Substitutions in a minibinder against a DUF192 domain-containing protein

The target is a DUF192 domain-containing protein from Cyanobacteriota.

Target sequence: MLSALVLGAGCGPTPSTTEPPATTDNAPSTPTATETPMADPRGQQLAVTAVTTLGGEEIFLEVAATPQQQALGLMYRDALPSDRGMLFPMGRSRPVSFWMKNVPVALDMVFVHQGQIVGLIEAPPCTADPCPTYGPGSQLVDQVIELRAGRAAELGLAVGDEVVIREVGE

Starting minibinder sequence: GGYSIYEYERRLIEESLRETEERLRRGEADEDDELIAEILREILRRIGREDAQFFASHYLRLVRERMRIRDPKLRELVDIFIR

Computed backbone of the complex, before any changes:
Amino acid sequence: MLSALVLGAGCGPTPSTTEPPATTDNAPSTPTATETPMADPRGQQLAVTAVTTLGGEEIFLEVAATPQQQALGLMYRDALPSDRGMLFPMGRSRPVSFWMKNVPVALDMVFVHQGQIVGLIEAPPCTADPCPTYGPGSQLVDQVIELRAGRAAELGLAVGDEVVIREVGE
Amino acid sequence: GGYSIYEYERRLIEESLRETEERLRRGEADEDDELIAEILREILRRIGREDAQFFASHYLRLVRERMRIRDPKLRELVDIFIR
């Protein structure tokens, strides 16, 4: 069992993000990841409750199930490990827009509809408002997976590839 | 990144607002239309801000709980933001 009780070092008020976490911060619950780098407290750590096999490799997915979790997404997070991603279940199939506001690293966005990839986009960090939005145009999407930038190419993903997402216990 | 209230949802909000405002102008509004219009206007003002999703979820929950929704676009907005 991983128990991370690293409470603030009483650091000075540099322009860092060491302010006390807001109520929307999920970081302290049951992180299975060994998060040794200094994490921005404004980011969220979500339960890994899904898994998919992409390009023959298992990818464990933090699931952003609520609208608030989906809006925050990977904001303020460092690069994901190669075996990790974030899943955004969109509910009904619809066109979707994603963005890179407050995301400090590039990401791969994998847009899925009815178990098939319908879009693949590598998105850079947003450096100025208004942030661009990303999506496969008017195509319907029911799931989005975000990965570390470059990961989709490493896994050989292409539009039309099958994606099967399974629930796993926490 | 994250899910952005942008093209699709913005269009639904604008179309629902336009239809609601038209009913108000024609004197055909129901008892909730003025408040619905104000909620939709405020959601539009917040698009692009960090609190937009929270605001939309909060006030569309009130719409679901207290009002009869006959507009399919407004019902879809409720479904998007309240899960």
């Amino acid at each position: 069992m991983l128990s991370a009780l690293v409470l603030g070092a009483g650091c000075g008020p540099t322009p860092s993000t060491t302010e006390p976490p807001a109520t929307t911060d999920n970081a302290p619950s049951t992180p299975t990841a060994t998060e040794t780098p200094m994490a921005d407290p404004r980011g969220q750590q979500l339960a890994v409750t899904a898994v998919t096999t992409l390009g023959g490799e298992e990818i464990f997915l933090e699931v952003a199930a609520t609208p608030q979790q989906q809006a925050l997404g990977l904001m303020y997070r460092d690069a994901l490990p190669s075996d990790r991603g974030m899943l955004f279940p969109m509910g009904r199939s619809r066109p979707v827009s994603f963005w890179m506001k407050n995301v400090p690293v590039a990401l791969d966005m994998v847009f899925v509809h009815q178990g098939q990839i319908v879009g693949l986009i590598e998105a850079p960090p947003c450096t100025a408002d208004p942030c661009p939005t990303y999506g496969p145009g008017s195509q319907l999407v029911d799931q989005v997976i975000e990965l570390r930038a470059g990961r989709a190419a490493e896994l050989g993903l292409a539009v039309g590839d099958e994606v099967v997402i399974r629930e796993v216990g926490e | 990144g994250g899910y952005s209230i942008y093209e699709y949802e913005r269009r639904l909000i604008e179309e629902s607002l336009r239809e609601t405002e038209e009913r108000l102008r024609r004197g055909e509004a129901d008892e909730d239309d003025e408040l619905i219009a104000e909620i939709l206007r405020e959601i539009l003002r917040r698009i692009g801000r960090e609190d937009a999703q929270f605001f939309a979820s909060h006030y569309l929950r009130l719409v679901r709980e207290r009002m009869r929704i006959r507009d399919p676009k407004l019902r879809e907005l409720v479904d998007i933001f309240i899960r």

All structures and binding outcomes described here are computational predictions, and none comes from an assay.

Y3F+D79E is expected to weaken binding relative to the starting design, which remains the parent, meaning the best design so far. In the parent, binder Y3 lies against target Q70, M90 and F98 and hydrogen bonds to R94, while binder D79 forms a salt bridge with target R92. Phenylalanine lacks the tyrosine hydroxyl and glutamate lengthens the acidic side chain, but the variant cannot be placed reliably, and neither substitution can be blamed alone.

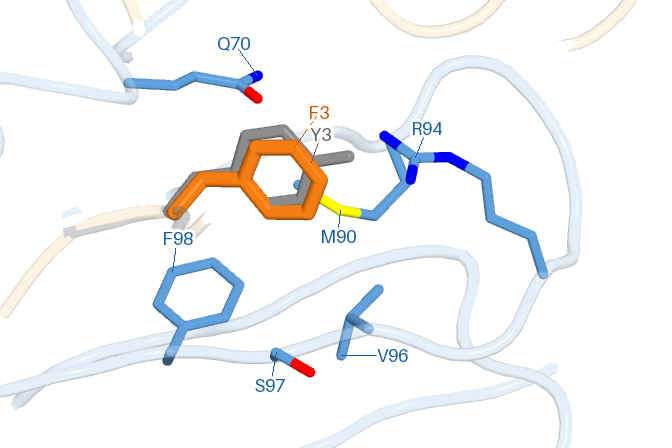
Y3F near target Q70, M90, R94 and F98, with the old side chain in gray, the new one in orange and target residues in blue. Only one of the repeated predictions is pictured each time, with dashes for its possible hydrogen bonds; some don't hold up in repeat predictions, and the text doesn't count them.

Our model estimates that R83S changes binding little, and the parent is kept. The binder's terminal arginine hydrogen bonds to target Q70 and the backbone of P89, whereas serine only grazes target A65 and P67. Those hydrogen bonds appear dispensable, perhaps because a chain end is mobile and water competes for them.

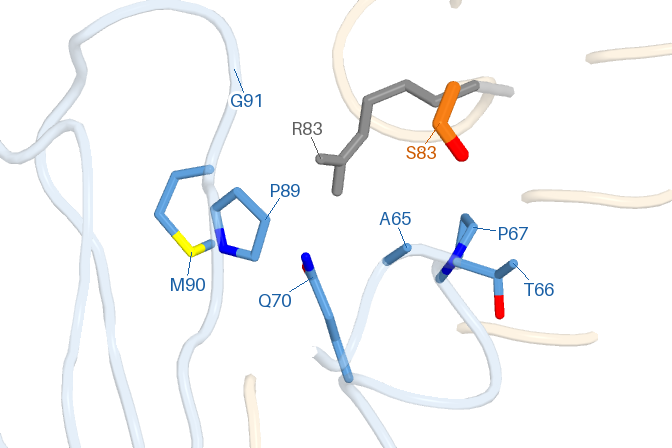
R83S with target A65, P67, Q70 and P89.

The G2D variant's predicted engagement with the target fades. Binder G2 pairs its backbone with that of target W99, and with aspartate no dependable bound arrangement emerges. A charged side chain may be hard to accommodate where the two main chains run so close.

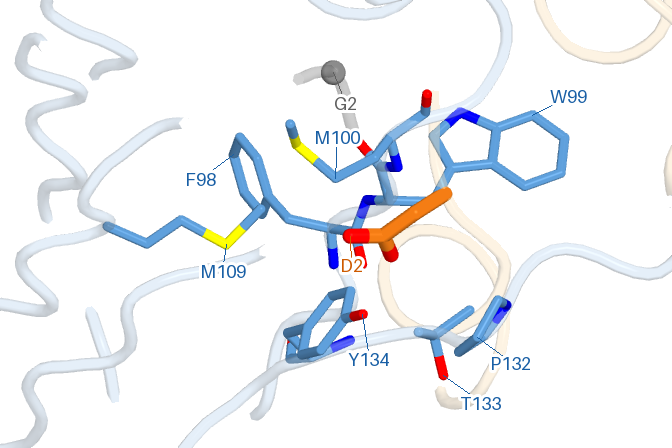
G2D laid onto the parent's pose, near target F98, W99 and M100.

In the G1Q variant, the modelled bond with the target is weaker than in the parent. Binder G1 uses its backbone to hydrogen bond with target E146 and the main chain of L74 and W99. The variant's placement is uncertain, but glutamine plausibly crowds this closely held amino terminus. Glycine is retained.

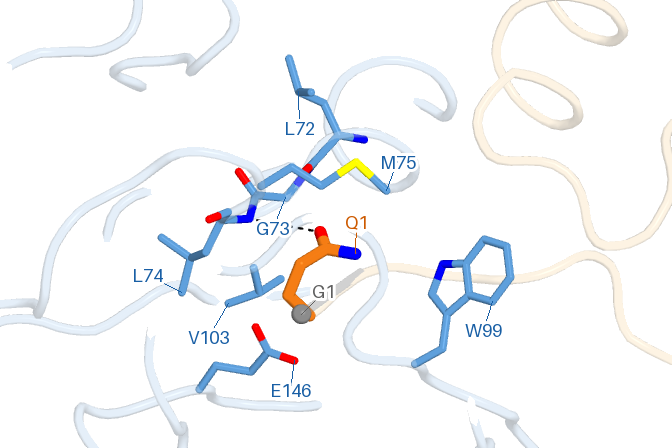
G1Q among target L74, W99 and E146.

G2L+R83Y is expected to weaken binding and is set aside. It alters both the glycine paired with target W99 and the arginine bonded to target Q70 and P89, and it yields no trustworthy structure. Crowding by leucine would be consistent with G2D, although this pair cannot separate the two effects.

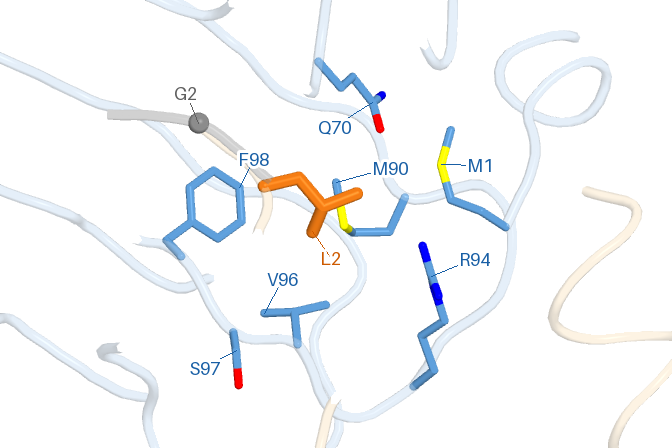
G2L with target Q70, M90, S97 and F98.

Our model estimates that S4T boosts binding, and this variant becomes the parent. Like serine, threonine pairs with the backbone of target S97 and rests against S97, F98 and W99. Elsewhere, binder Y6 gains contact with target S97, and binder F54 with target Q68. Since position 4 keeps the same partners, the benefit may come from threonine's branched side chain, which favors an extended backbone suited to such pairing.

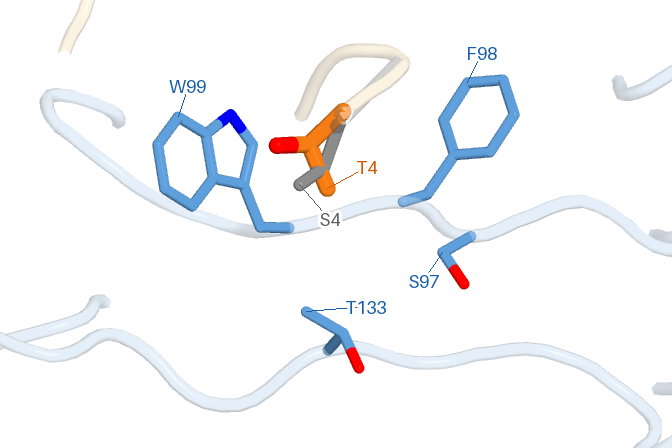
S4T beside target S97, F98 and W99.

With G2L alone on the new parent, predicted engagement with the target fades sharply. No reliable complex shows what becomes of the backbone bond to target W99, but this time the loss belongs to leucine. Its bulk probably keeps the binder's first residues from lying along the target.

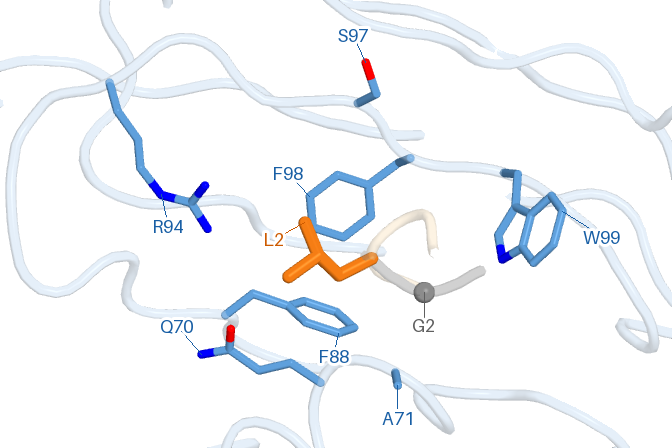
G2L with target Q70, A71, F98 and W99.

In the E9Y+F81P variant, the computed bond with the target is far weaker than in the parent, which is kept. In this parent, binder E9 only brushes target R94 and P95, and binder F81 only brushes target P67, so the old contacts explain little, and the new ones are uncertain. Proline could disrupt the binder's fourth helix, and tyrosine removes a negative charge near target R94; either or both may matter.

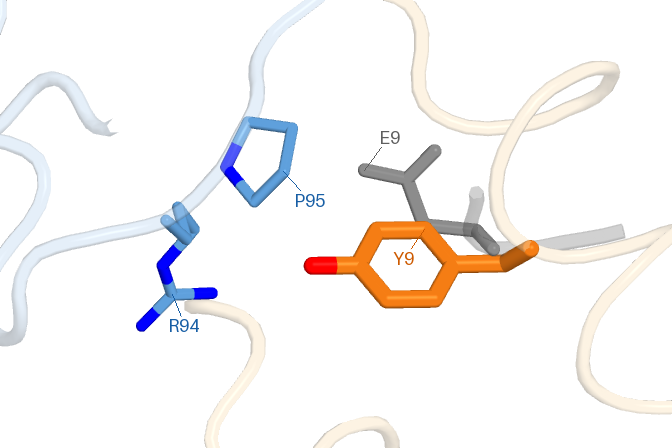
E9Y next to target R94 and P95.

Y3W is expected to improve binding greatly, and it joins S4T in the parent. Tryptophan keeps the backbone bond to target Q70 and the packing against Q70, M90 and F98. It gives up the hydrogen bond to target R94 but reaches target P67, which binder Q53 ceases to touch. The larger ring may cover this mostly nonpolar patch more fully in this background.

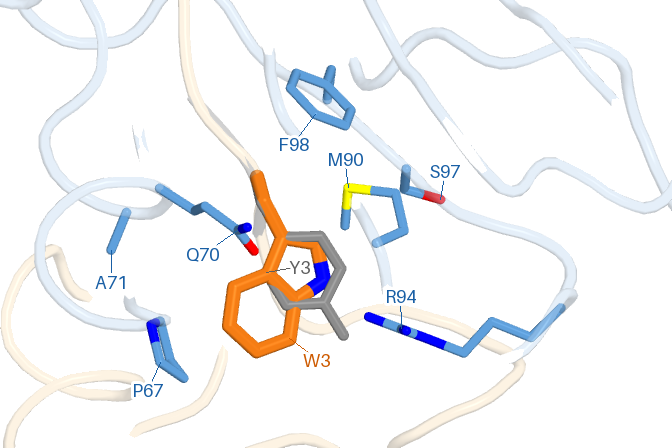
Y3W among target P67, Q70, M90, R94 and F98.

Our model estimates that Q53V strengthens binding, so it too is carried forward. In the binder's third helix, glutamine touches only target A71, while valine meets both P67 and A71. A compact hydrophobic side chain seems a better match for these small nonpolar residues. Hydrogen bonds also appear from binder E50 to target Y76 and from binder S57 to target Q68, while binder T4 loses contact with target F98.

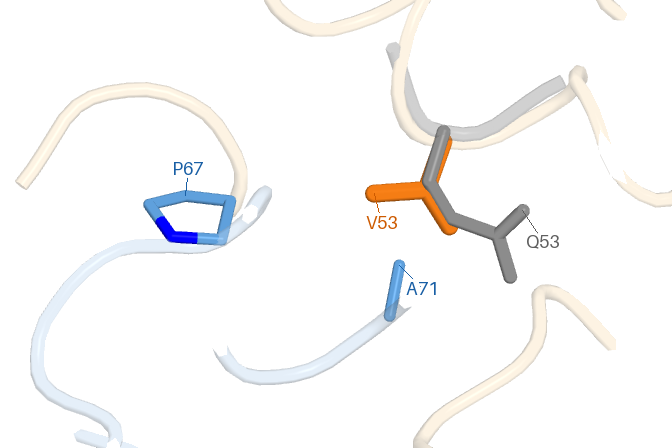
Q53V facing target P67 and A71.

The W3F+R83V variant's predicted engagement with the target remains about steady, leaving the parent in place. Phenylalanine keeps the contacts with target Q70, M90 and F98 but no longer reaches P67. Valine at the binder's end trades hydrogen bonds to target Q70 and P89 for packing against T66 and P67. One substitution may offset the other, or both may be tolerated.

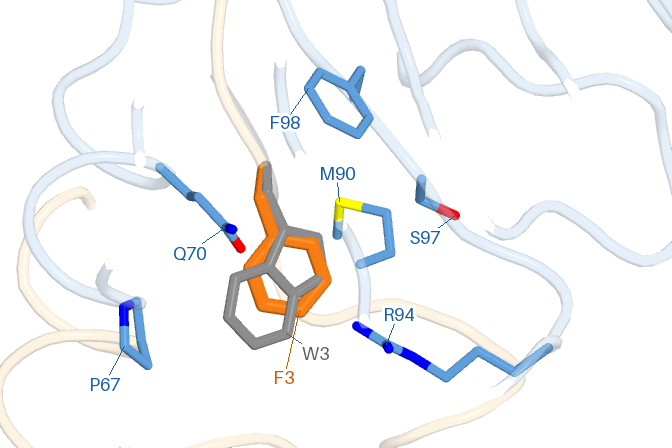
W3F with target P67, Q70, M90 and F98.

In the W3Y+Y6G variant, the bond with the target is predicted to be stronger than in the parent, and both substitutions are adopted. The restored tyrosine loses target P67 and regains its hydrogen bond to target R94. Glycine at binder position 6 scarcely meets target S97, where the old ring rested. Binder E76 gains packing and a salt bridge with target R92, while binder E50 loses its bond to target Y76. Given the earlier advantage of tryptophan, the contacts do not readily explain the gain. Glycine might let the loop settle differently around Y3, but no variant tests Y6G alone.

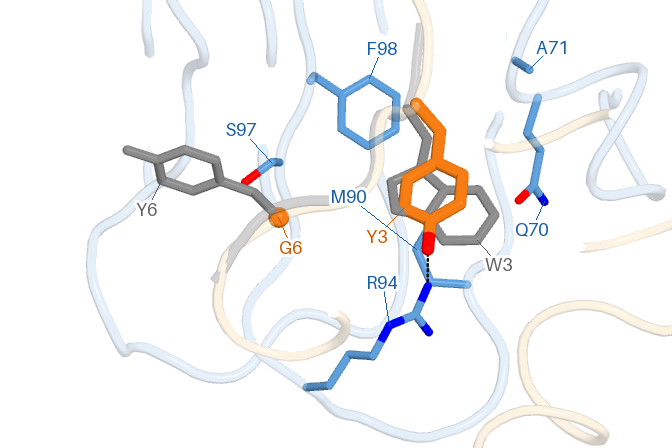
W3Y+Y6G, with the old binder laid onto the new pose, near target Q70, R94, S97 and F98.

G2S+E50P is expected to leave binding roughly as is, and is not adopted. Serine keeps the backbone pairing with target W99, adds hydrogen bonds to W99 and the A71 backbone, and nestles against A71 and L72. Proline replaces a hydrogen bond to target N102 with packing against K101, and binder E76 loses its salt bridge to target R92. Position 2 thus appears able to hold a small, neutral side chain, although gains and losses may cancel.

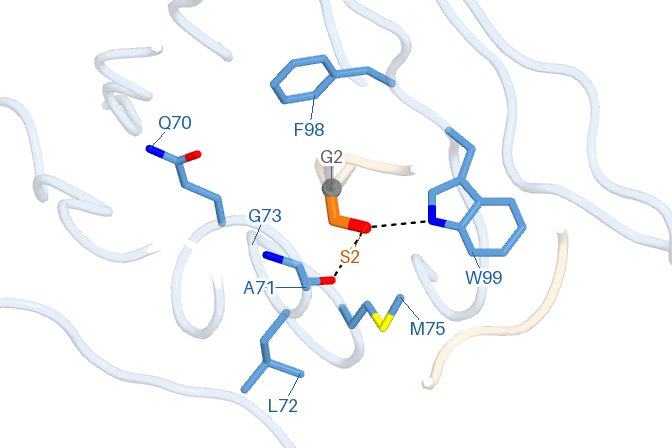
G2S among target A71, L72 and W99.

Our model estimates that D79P makes little difference to binding, so the parent stands. Proline gives up the salt bridge to target R92 and finds no lasting partner, while binder E50 recovers its bond to target Y76. Binder E76, which also pairs with that arginine in the parent, may make the aspartate redundant.

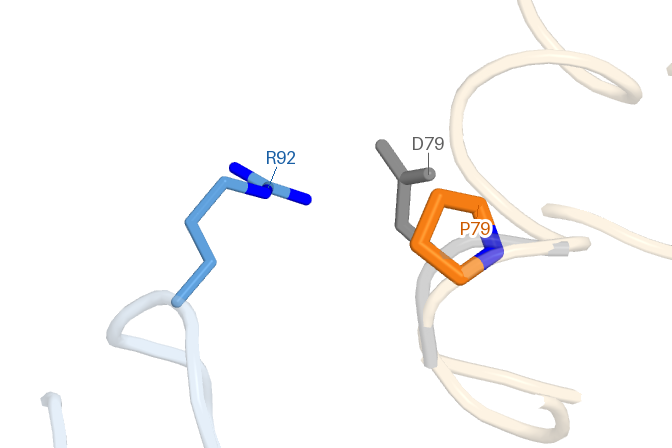
D79P near target R92.

The E9N variant's engagement with the target is predicted to fade, and glutamate stays. In the current parent, E9 reaches from the first helix to form a salt bridge with target R94. The shorter, neutral asparagine makes no persistent contact. Binder T4 regains target F98, but this apparently does not repay the lost charge pair.

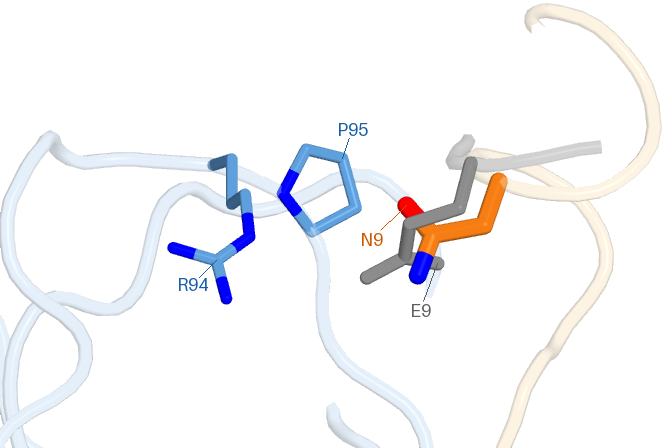
E9N beside target R94 and P95.

In the F54R variant, the modelled bond with the target is about as strong as in the parent, which is retained. Phenylalanine in the third helix lies against target Q68 and A71, whereas arginine only skims Q68, and binder T4 again picks up target F98. The ring's packing seems to contribute little.

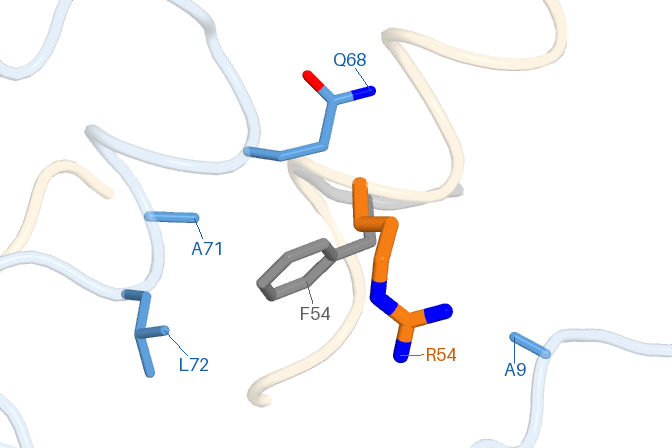
F54R near target Q68, A71 and L72.

L62V is expected to leave binding essentially unchanged and is not kept. Neither side chain at this third-helix position holds a contact with the target, which probably explains the indifference. Elsewhere, binder T4 touches target F98 and binder R83 bonds to the target P89 backbone, while binder D79 loses its salt bridge to target R92.

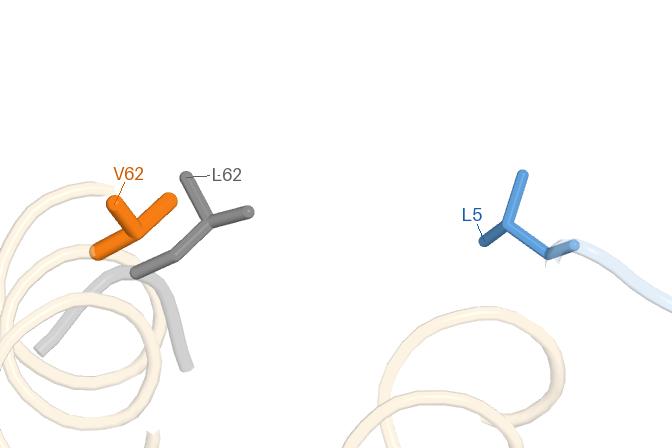
L62V with target L5.

The best design overall is the one reached with W3Y+Y6G. It differs from the start by S4T+Y6G+Q53V and is predicted to bind far better, with a confidently modelled interface.

Final sequence: GGYTIGEYERRLIEESLRETEERLRRGEADEDDELIAEILREILRRIGREDAVFFASHYLRLVRERMRIRDPKLRELVDIFIR

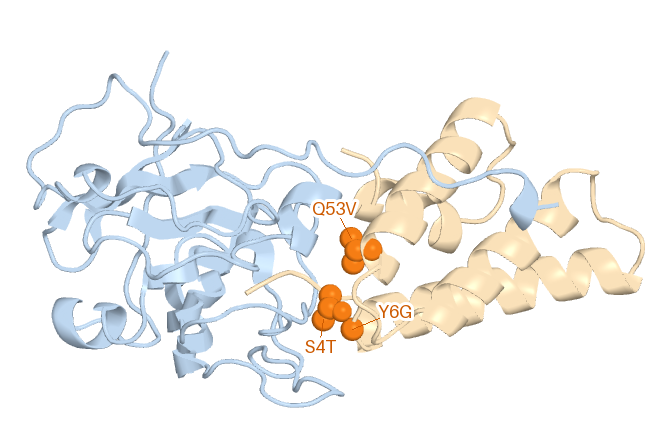
The final complex, with the target in pale blue, the binder in pale orange and the side chains that differ from the start as orange spheres.

The predictions favor a binder whose first four residues lie closely along the target, making backbone hydrogen bonds to target L74, E146, W99, Q70 and S97. They favor glycine at binder positions 1 and 2, with serine at 2 tolerated alongside E50P, and threonine over serine at 4. Position 3 suits an aromatic ring against target Q70, M90 and F98. Tryptophan is strongly preferred to tyrosine where they are compared with binder Y6 present, yet the best combination pairs Y3 with G6.

Beyond this loop, the predictions favor a compact hydrophobic residue at binder position 53, against target P67 and A71, and an acidic one at 9, facing target R94. Binder positions 54, 62, 79 and 83 accept the single substitutions tried. The changes to avoid are glutamine at 1, aspartate or leucine at 2, and loss of the charge at 9, along with the pairs Y3F+D79E and E9Y+F81P, whose predicted costs cannot be assigned to either member.